The target was leucine-rich repeat and death domain-containing protein 1, from Boreoeutheria.

Target sequence: MTQLKELDISNNAIREIPRNIGELRNLVSLHAYNNQISYLPPSLLSLNDLQQLNLSGNNLTALPSAIYNLFSLKEINFDDNPLLRPPMEICKGKQLYTIARYLQRADERDGLQHHS

Starting minibinder: PSAEERARARARLVEAVIRRLRALPPSDLRPPTAVFELRDGGVNAEYLIVLDDAGELRIRVSFTDE

Here is the predicted structure of the unmutated complex.
């Protein structure tokens, strides 16, 4: 039941990861590359055992800052996405907290400057 | 069915696969694979449950072209 460690839904023309993904509490690896995903459901960001997240070849333009809640994440792949936040250069082969630190700083600056 | 309807059906089928995996007892899984089918509208999903030599449970979902 809760012992699933790896889910591979890659190459399926999927536009969204279903919200019940968070019910796979022991998931270690999620492969969802080569789809049409444009949004990460919040329940994905609660998978505390997740170590590998492959989302290459999708339609992501931004990553949520809450992605740093995935403190077990060892490998993350966002290659071939139209990412603007963070820029693709920040994402290539980088550790999660490098990406998360960028997003935290960007959110703080955008929030402070939005009113002007 | 349109491409958009197929994409929504595929998402619903992935959701249904996850629900079924929650209900499956691990003791019913046997190497090398078990193949299952789910349908939603004109879309058919096949999912493979693989127990590898290391004892890790892996699931691969694919959709058949109809």
């Amino acid at each position: 039941m809760t012992q699933l460690k790896e889910l591979d839904i890659s190459n399926n023309a999927i536009r969204e990861i279903p919200r019940n993904i968070g019910e796979l509490r022991n998931l270690v690896s999620l492969h969802a590359y080569n789809n049409q995903i444009s949004y990460l459901p919040p329940s994905l960001l609660s998978l505390n055992d997740l170590q590998q997240l492959n989302l290459s070849g999708n339609n992501l333009t931004a990553l949520p800052s809450a992605i740093y809640n995935l403190f077990s994440l060892k490998e993350i792949n966002f290659d071939d996405n139209p990412l603007l936040r963070p820029p693709m250069e920040i994402c290539k082969g980088k550790q999660l907290y490098t990406i998360a630190r960028y997003l935290q700083r960007a959110d703080e600056r955008d929030g402070l400057q939005h009113h002007s | 069915p349109s491409a958009e309807e197929r994409a929504r059906a595929r998402a619903r089928l992935v959701e249904a696969v996850i629900r079924r995996l929650r209900a499956l007892p691990p003791s019913d899984l046997r190497p090398p694979t078990a193949v299952f089918e789910l349908r939603d509208g004109g879309v058919n999903a096949e999912y493979l449950i693989v127990l590898d030599d290391a004892g890790e449970l892996r699931i691969r979902v694919s959709f058949t072209d109809e």

All structures and binding changes described here were predicted by computation, not observed in experiments.

Step 1 made p.Glu4Ala in the binder's first helix and p.Ile59Asp in its third strand. The starting design, the first parent, had no reliable placement on the target, so the old residues' contacts were unknown. With both mutations introduced, the predicted verdict for binding was impairment. The variant could not be placed either, which left the cause open.

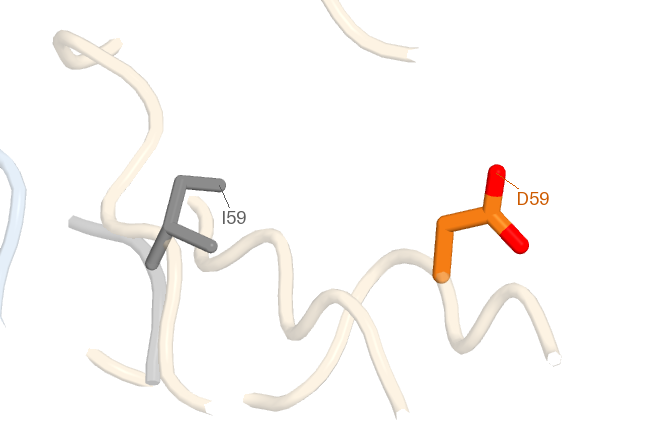
Close-up of p.Ile59Asp with the parent overlaid on the variant (old side chain gray, new one orange); target residues, blue elsewhere, are too distant to appear. Only one of the repeated predictions is pictured each time, with dashes for its possible hydrogen bonds; the description keeps to bonds found in a majority of the models.

Step 2 paired p.Ala11Thr with p.Ile18Val, at two helix positions whose partners were likewise unknown. Set against the parent, the variant was predicted to be a roughly equivalent binder. Its position on the target remained uncertain, and the parent was kept.

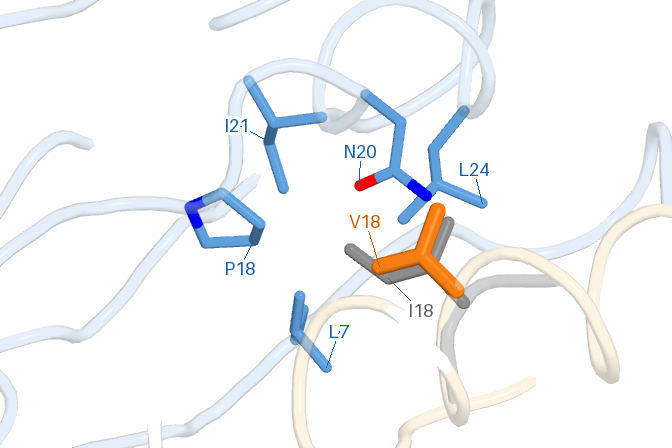
The p.Ile18Val site with target Leu7, Pro18, Asn20, Ile21 and Leu24.

Step 3 made p.Leu57Ile in the third strand, where the leucine had no assignable contacts. The binder's modelled hold on the target was essentially unchanged. Exchanging one isomer for the other still gave no dependable binding geometry.

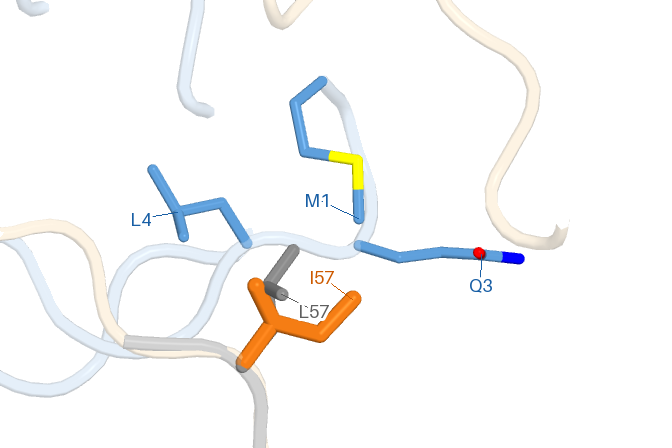
The p.Leu57Ile site with target Met1, Gln3 and Leu4.

Step 4 made p.Phe63Leu farther along that strand, replacing an aromatic residue with no known partner. The complex was predicted to bind far more tightly than the parent's, and the variant became the new parent. The binder now had a well-defined position, its third strand paired with the target's strand at Glu6 and Asp8. Binder Leu63 lay against target Asn12 and hydrogen-bonded to it through its own backbone. The smaller, more flexible leucine probably fitted where the rigid ring could not.

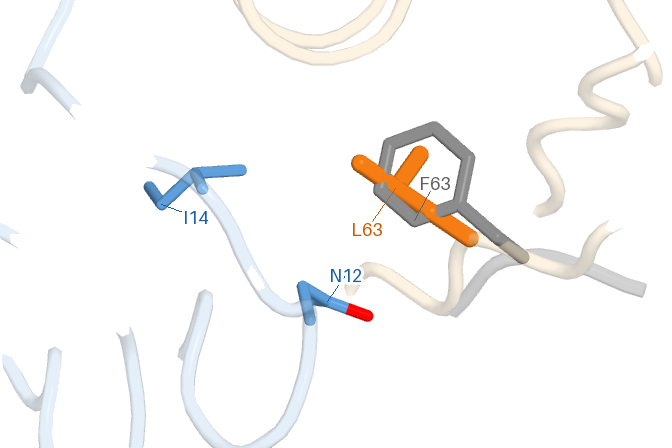
The p.Phe63Leu site with target Asn12 and Ile14.

Step 5 combined p.Ala11Lys and p.Glu15Tyr in the helix. The alanine had touched target Glu16, and the glutamate target Pro18 and Asn20. The variant was expected to bind about as tightly as the parent. The lysine formed a salt bridge with target Glu16 and reached Pro18, and the tyrosine kept the glutamate's contacts, but binder Leu57 lost touch with target Leu4. Gains and losses may have cancelled.

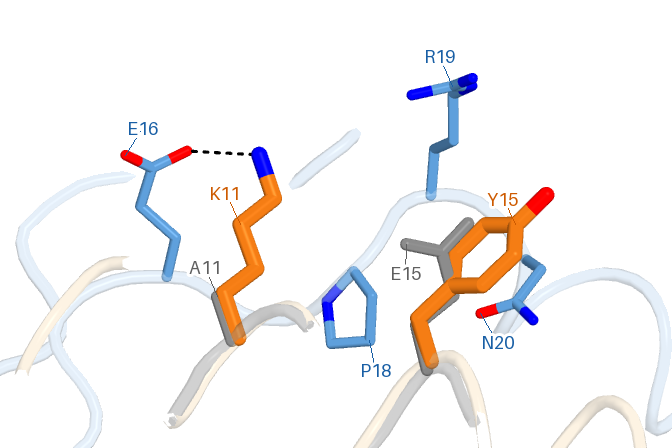
The p.Glu15Tyr and p.Ala11Lys sites with target Glu16, Pro18, Arg19 and Asn20.

Step 6 joined p.Glu15Arg, beside target Pro18 and Asn20, with p.Leu57Ile, where the leucine had rested on target Leu4. Grafting both onto the parent left its predicted grip about the same. The arginine preserved the old contacts despite the reversed charge, suggesting that charge mattered little there. The isoleucine added target Gln3 and shifted a backbone hydrogen bond from target Glu6 to Lys5.

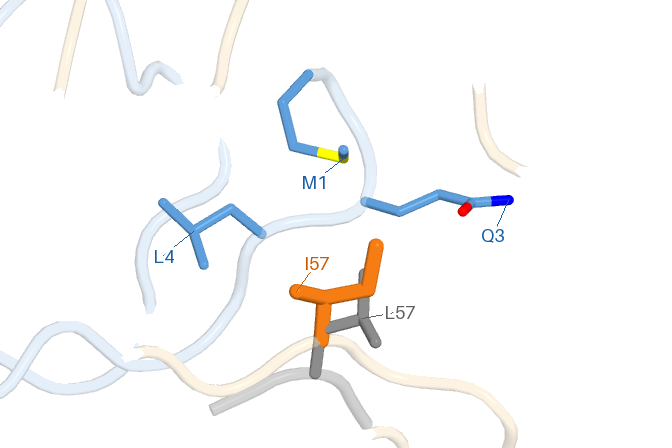
The p.Leu57Ile site beside target Met1, Gln3 and Leu4.

Step 7 changed two strand neighbours with p.Arg58Met and p.Ile59Arg. Binder Arg58 had lain against target Glu6, while binder Ile59 had touched target Leu4 and Leu7 and made backbone hydrogen bonds with Glu6 and Asp8. With the pair introduced, the computed verdict was severe impairment. The binder no longer docked convincingly. A charge pushed against two leucines was a likely cause, although the mutations were not separated.

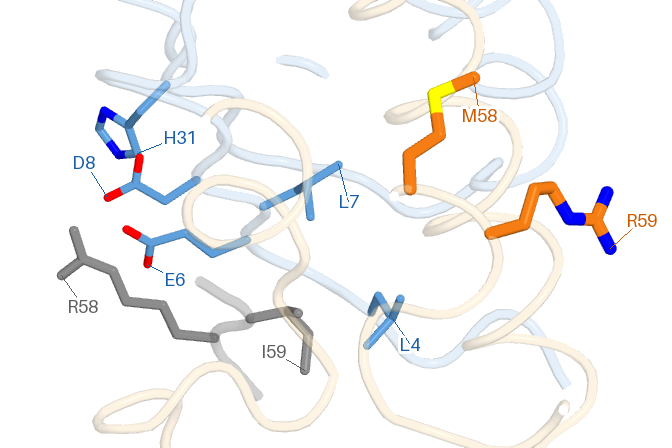
The p.Ile59Arg and p.Arg58Met sites, overlaid on the parent complex, with target Leu4, Glu6, Leu7, Asp8 and His31.

Step 8 made p.Arg22Tyr and p.Val61Gln. The helix arginine had formed a salt bridge with target Glu23. The strand valine had touched target Ile9, its backbone bonding to Asp8 and Asn12. Against the parent, the variant was a far weaker binder in the prediction, and its contacts could not be assigned. A polar glutamine plausibly suited target Ile9 poorly, but the bulky tyrosine may have contributed.

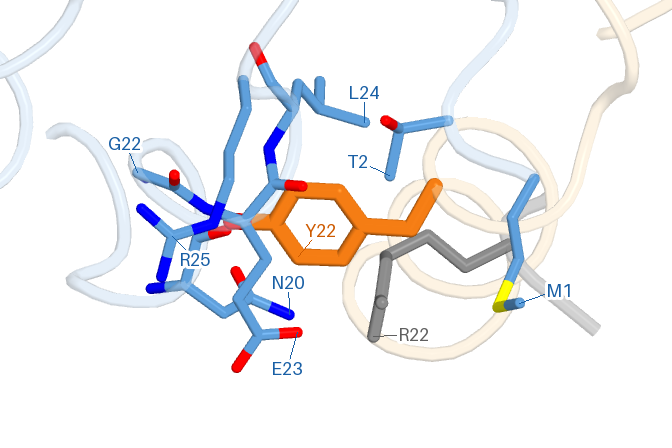
The p.Arg22Tyr site, overlaid on the parent complex, with target residues including Met1, Asn20, Glu23 and Leu24.

Step 9 made p.Ile18Arg alone. This helix isoleucine had nestled against target Asn20, Ile21 and Leu24. In the variant, the binder's predicted hold was far weaker. No trustworthy arrangement of the complex remained, probably because this largely hydrophobic patch could not accommodate a long, charged side chain.

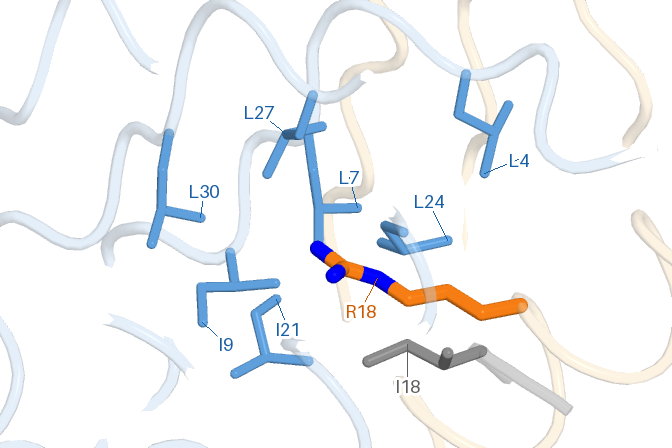
The p.Ile18Arg site, overlaid on the parent complex, with target residues including Leu4, Leu7, Ile9, Ile21 and Leu24.

Step 10 combined p.Leu57His and p.Arg60Lys, at strand positions that had touched target Leu4 and Asp8, respectively. The modelled complex bound about as tightly as the parent's. The histidine stayed on target Leu4 and added a backbone hydrogen bond with Lys5, and the new lysine formed a salt bridge with target Asp8. These polar bonds may have barely repaid the cost of displacing water.

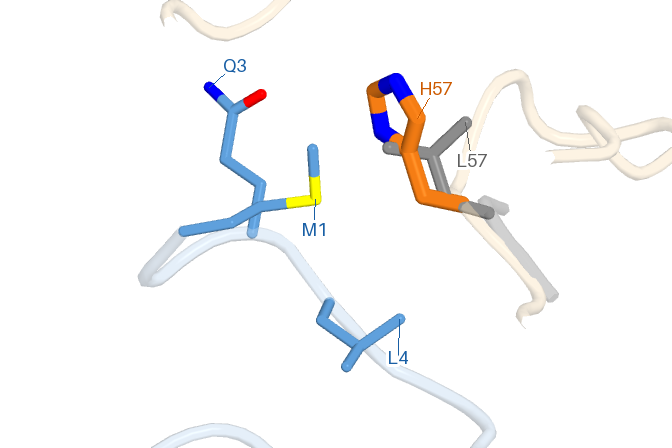
The p.Leu57His site with target Met1, Gln3 and Leu4.

Step 11 made p.Ile59His, replacing the side chain that sat on target Leu4 and Leu7. The variant was expected to bind far more weakly than the parent. It could not be positioned reliably. Together with the aspartate and arginine variants, this single mutation suggested that the two leucines needed an aliphatic partner.

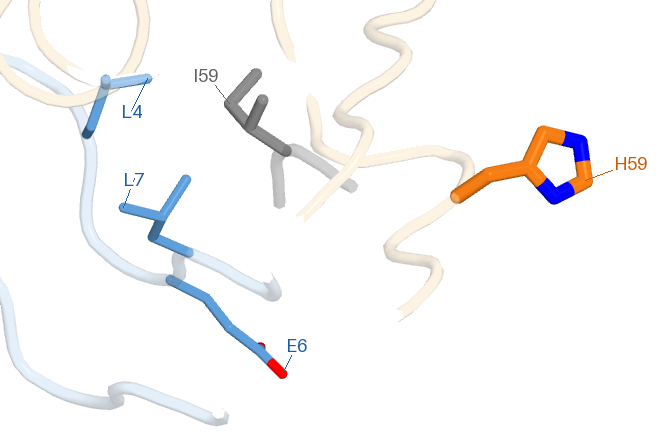
The p.Ile59His site, overlaid on the parent complex, with target Leu4, Glu6 and Leu7.

Step 12 paired p.Ala11Val, next to target Glu16, with p.Ile59Val, over target Leu4 and Leu7. Grafting them onto the parent improved its predicted grip, and both were carried forward. Each valine kept its predecessor's contacts, while binder Leu57 gained packing and a backbone hydrogen bond with target Gln3. A smaller aliphatic residue may have let the strand settle, or the helix valine may have packed better than alanine, but neither was tested alone.

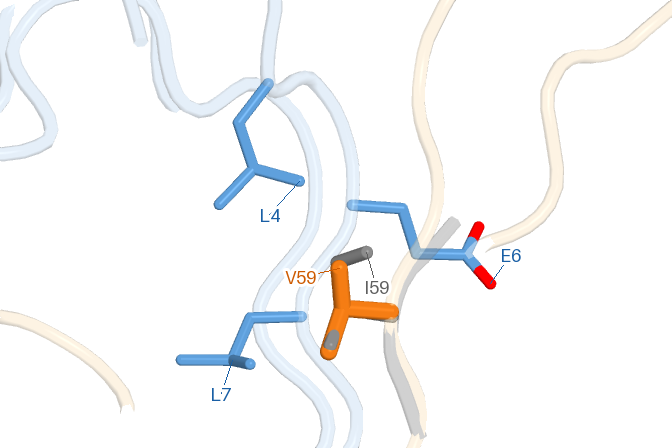
The p.Ile59Val site with target Leu4, Glu6 and Leu7.

Step 13 made p.Pro25Arg and p.Pro31Gly, replacing two loop prolines that had no lasting contact with the target. With both introduced, the predicted verdict was improvement, and this variant became the parent. Neither new residue engaged the target consistently, so contacts did not explain the gain. Removing proline's backbone constraint may have helped indirectly.

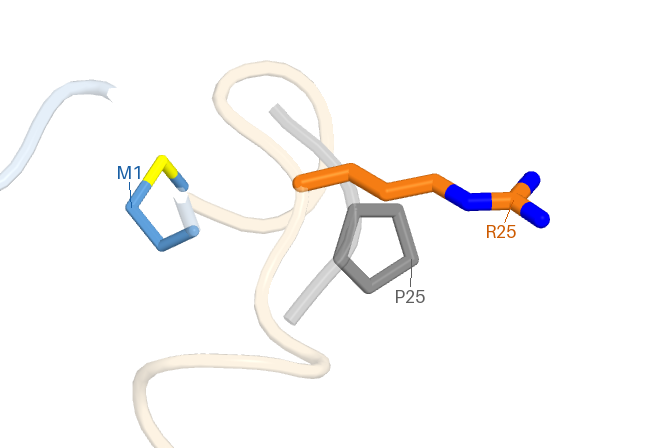
The p.Pro25Arg site with target Met1.

Step 14 combined p.Val11Ile and p.Arg22Val. The old valine had touched target Glu16, and the arginine had paired with target Glu23. Set against the parent, the variant was computed to be a comparable binder. Both new residues touched the same partners, but the salt bridge was gone, suggesting that it was dispensable.

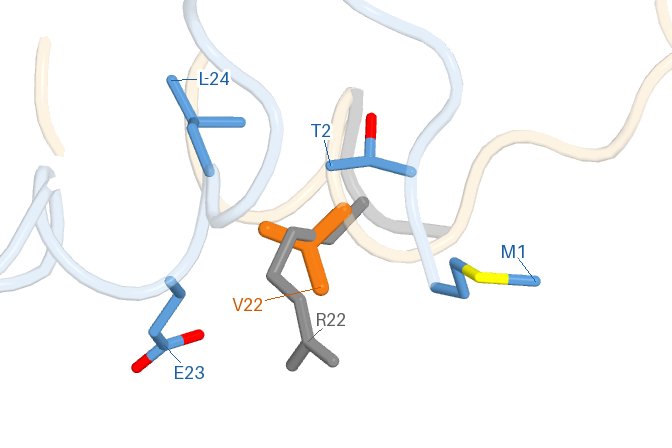
The p.Arg22Val site with target Met1, Thr2, Glu23 and Leu24.

Step 15 made p.Arg22Glu, reversing the charge that faced target Glu23. The binder's modelled hold was about unchanged. The glutamate sat near the like charge of target Glu23 and gained a backbone hydrogen bond with target Met1. Water may have screened the repulsion, or the new bond may have offset it.

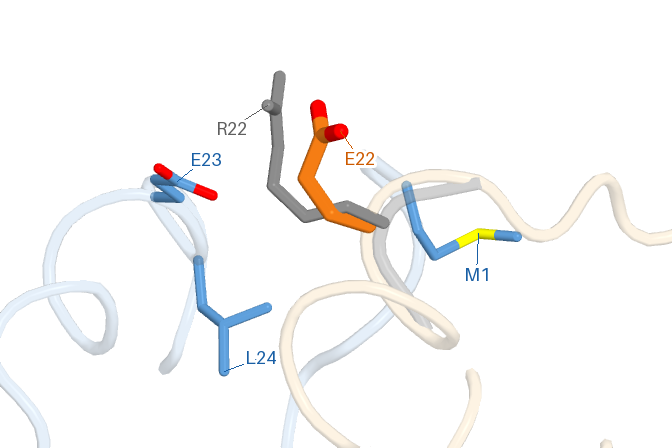
The p.Arg22Glu site with target Met1, Glu23 and Leu24.

Step 16 made p.Glu15Thr and p.Ile18Val. The glutamate had rested on target Pro18 and Asn20, and the isoleucine on target Asn20, Ile21 and Leu24. The complex was predicted to be about as tight as the parent's. The threonine retained only a backbone hydrogen bond to target Asn20, whereas the valine kept the isoleucine's partners and added target Pro18. Valine apparently covered the hydrophobic patch well enough.

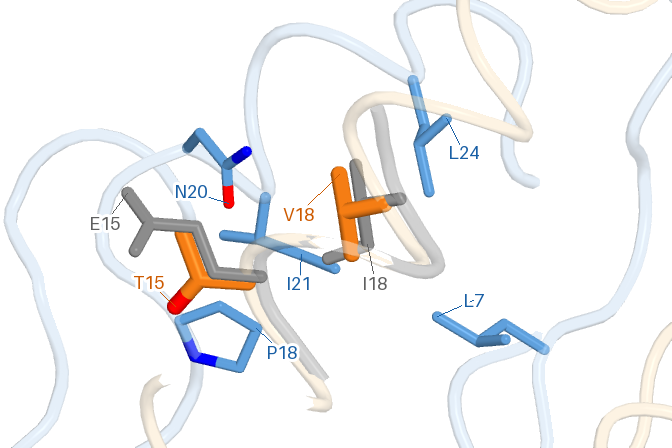
The p.Ile18Val and p.Glu15Thr sites with target Leu7, Pro18, Asn20, Ile21 and Leu24.

Step 17 put p.Glu15Tyr and p.Ile18Leu at the same positions around target Asn20. The variant was expected to bind much as the parent did. The tyrosine preserved the glutamate's contacts, the leucine traded target Leu24 for Leu7, and binder Val14 lost target Ile9. The patch seemed to accept several aliphatic shapes.

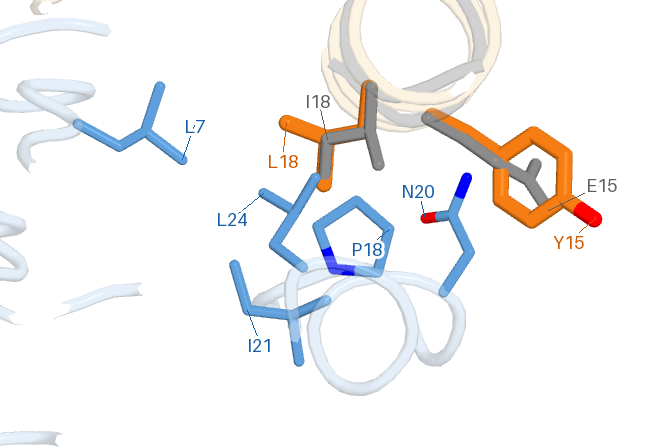
The p.Ile18Leu and p.Glu15Tyr sites with target Leu7, Pro18, Asn20, Ile21 and Leu24.

Step 18 made p.Gly55Leu in the third strand, where the glycine had only grazed target Gln3. Adding it to the parent left the computed grip much the same. The leucine also just brushed that residue, and was probably too peripheral to add useful packing.

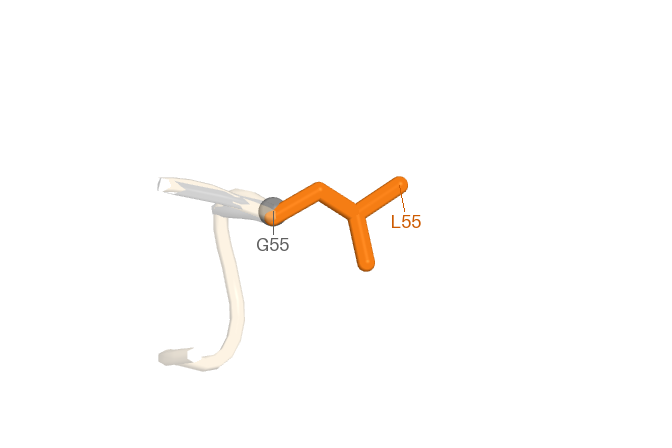
The p.Gly55Leu site, with no target residue near enough to be drawn.

Step 19 combined p.Arg25Ala, at a loop position without a regular target partner, and p.Arg60Leu, which faced target Asp8. With both introduced, the predicted verdict was no appreciable change, and the parent stayed. The alanine lightly touched target Met1, and the leucine lay against target Asp8. Neither positive charge appeared essential.

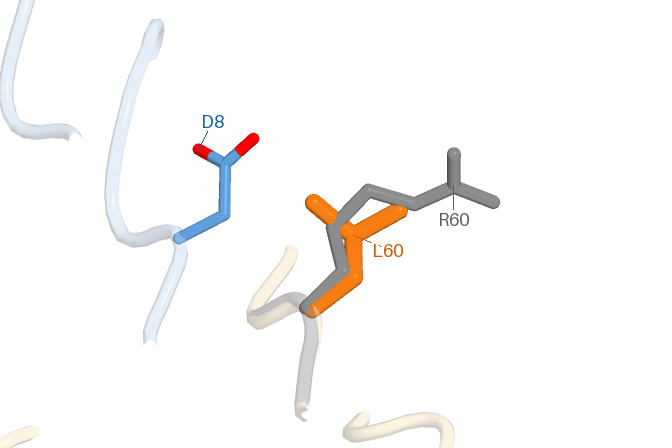
The p.Arg60Leu site with target Asp8.

The best design overall came from step 13 and carried p.Ala11Val, p.Pro25Arg, p.Pro31Gly, p.Ile59Val and p.Phe63Leu. It was predicted to bind far better than the starting design, through a confidently modelled interface.

Best design: PSAEERARARVRLVEAVIRRLRALRPSDLRGPTAVFELRDGGVNAEYLIVLDDAGELRVRVSLTDE

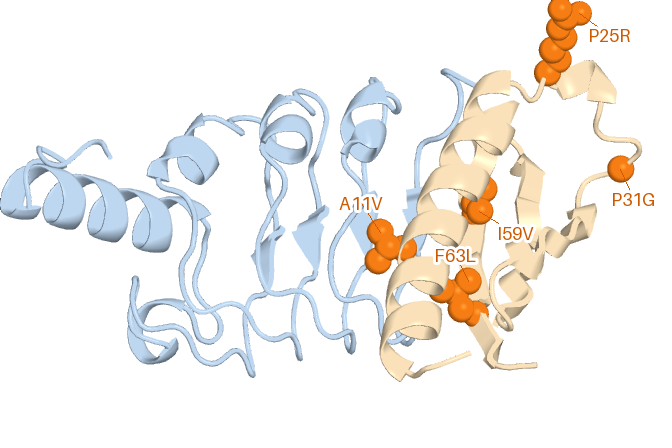
The whole complex, with the target pale blue, the binder pale orange and side chains that differ from the start as orange spheres.

The predictions favored a binder that paired a strand with the target's backbone from Gln3 to Asp8 and laid a helix across the adjoining hydrophobic surface. On the binder's strand, they favored valine or isoleucine at 59 against target Leu4 and Leu7, and leucine over phenylalanine at 63 beside target Asn12. Valine at 61, against target Ile9, probably mattered too. On the binder's helix, position 18 called for isoleucine, valine or leucine near target Ile21. Binder Val14 also covered target Ile9 and Pro18, and binder Glu4 formed a salt bridge with target Arg15, though neither was tested alone.

Valine at binder position 11 and replacement of the prolines at 25 and 31 were favored as parts of paired mutations. Binder positions 15, 22, 55, 57 and 60 tolerated varied chemistry, and variants with added salt bridges brought no predicted gain. Above all, the predictions favored keeping charged or polar side chains out of binder positions 18 and 59, and probably 61.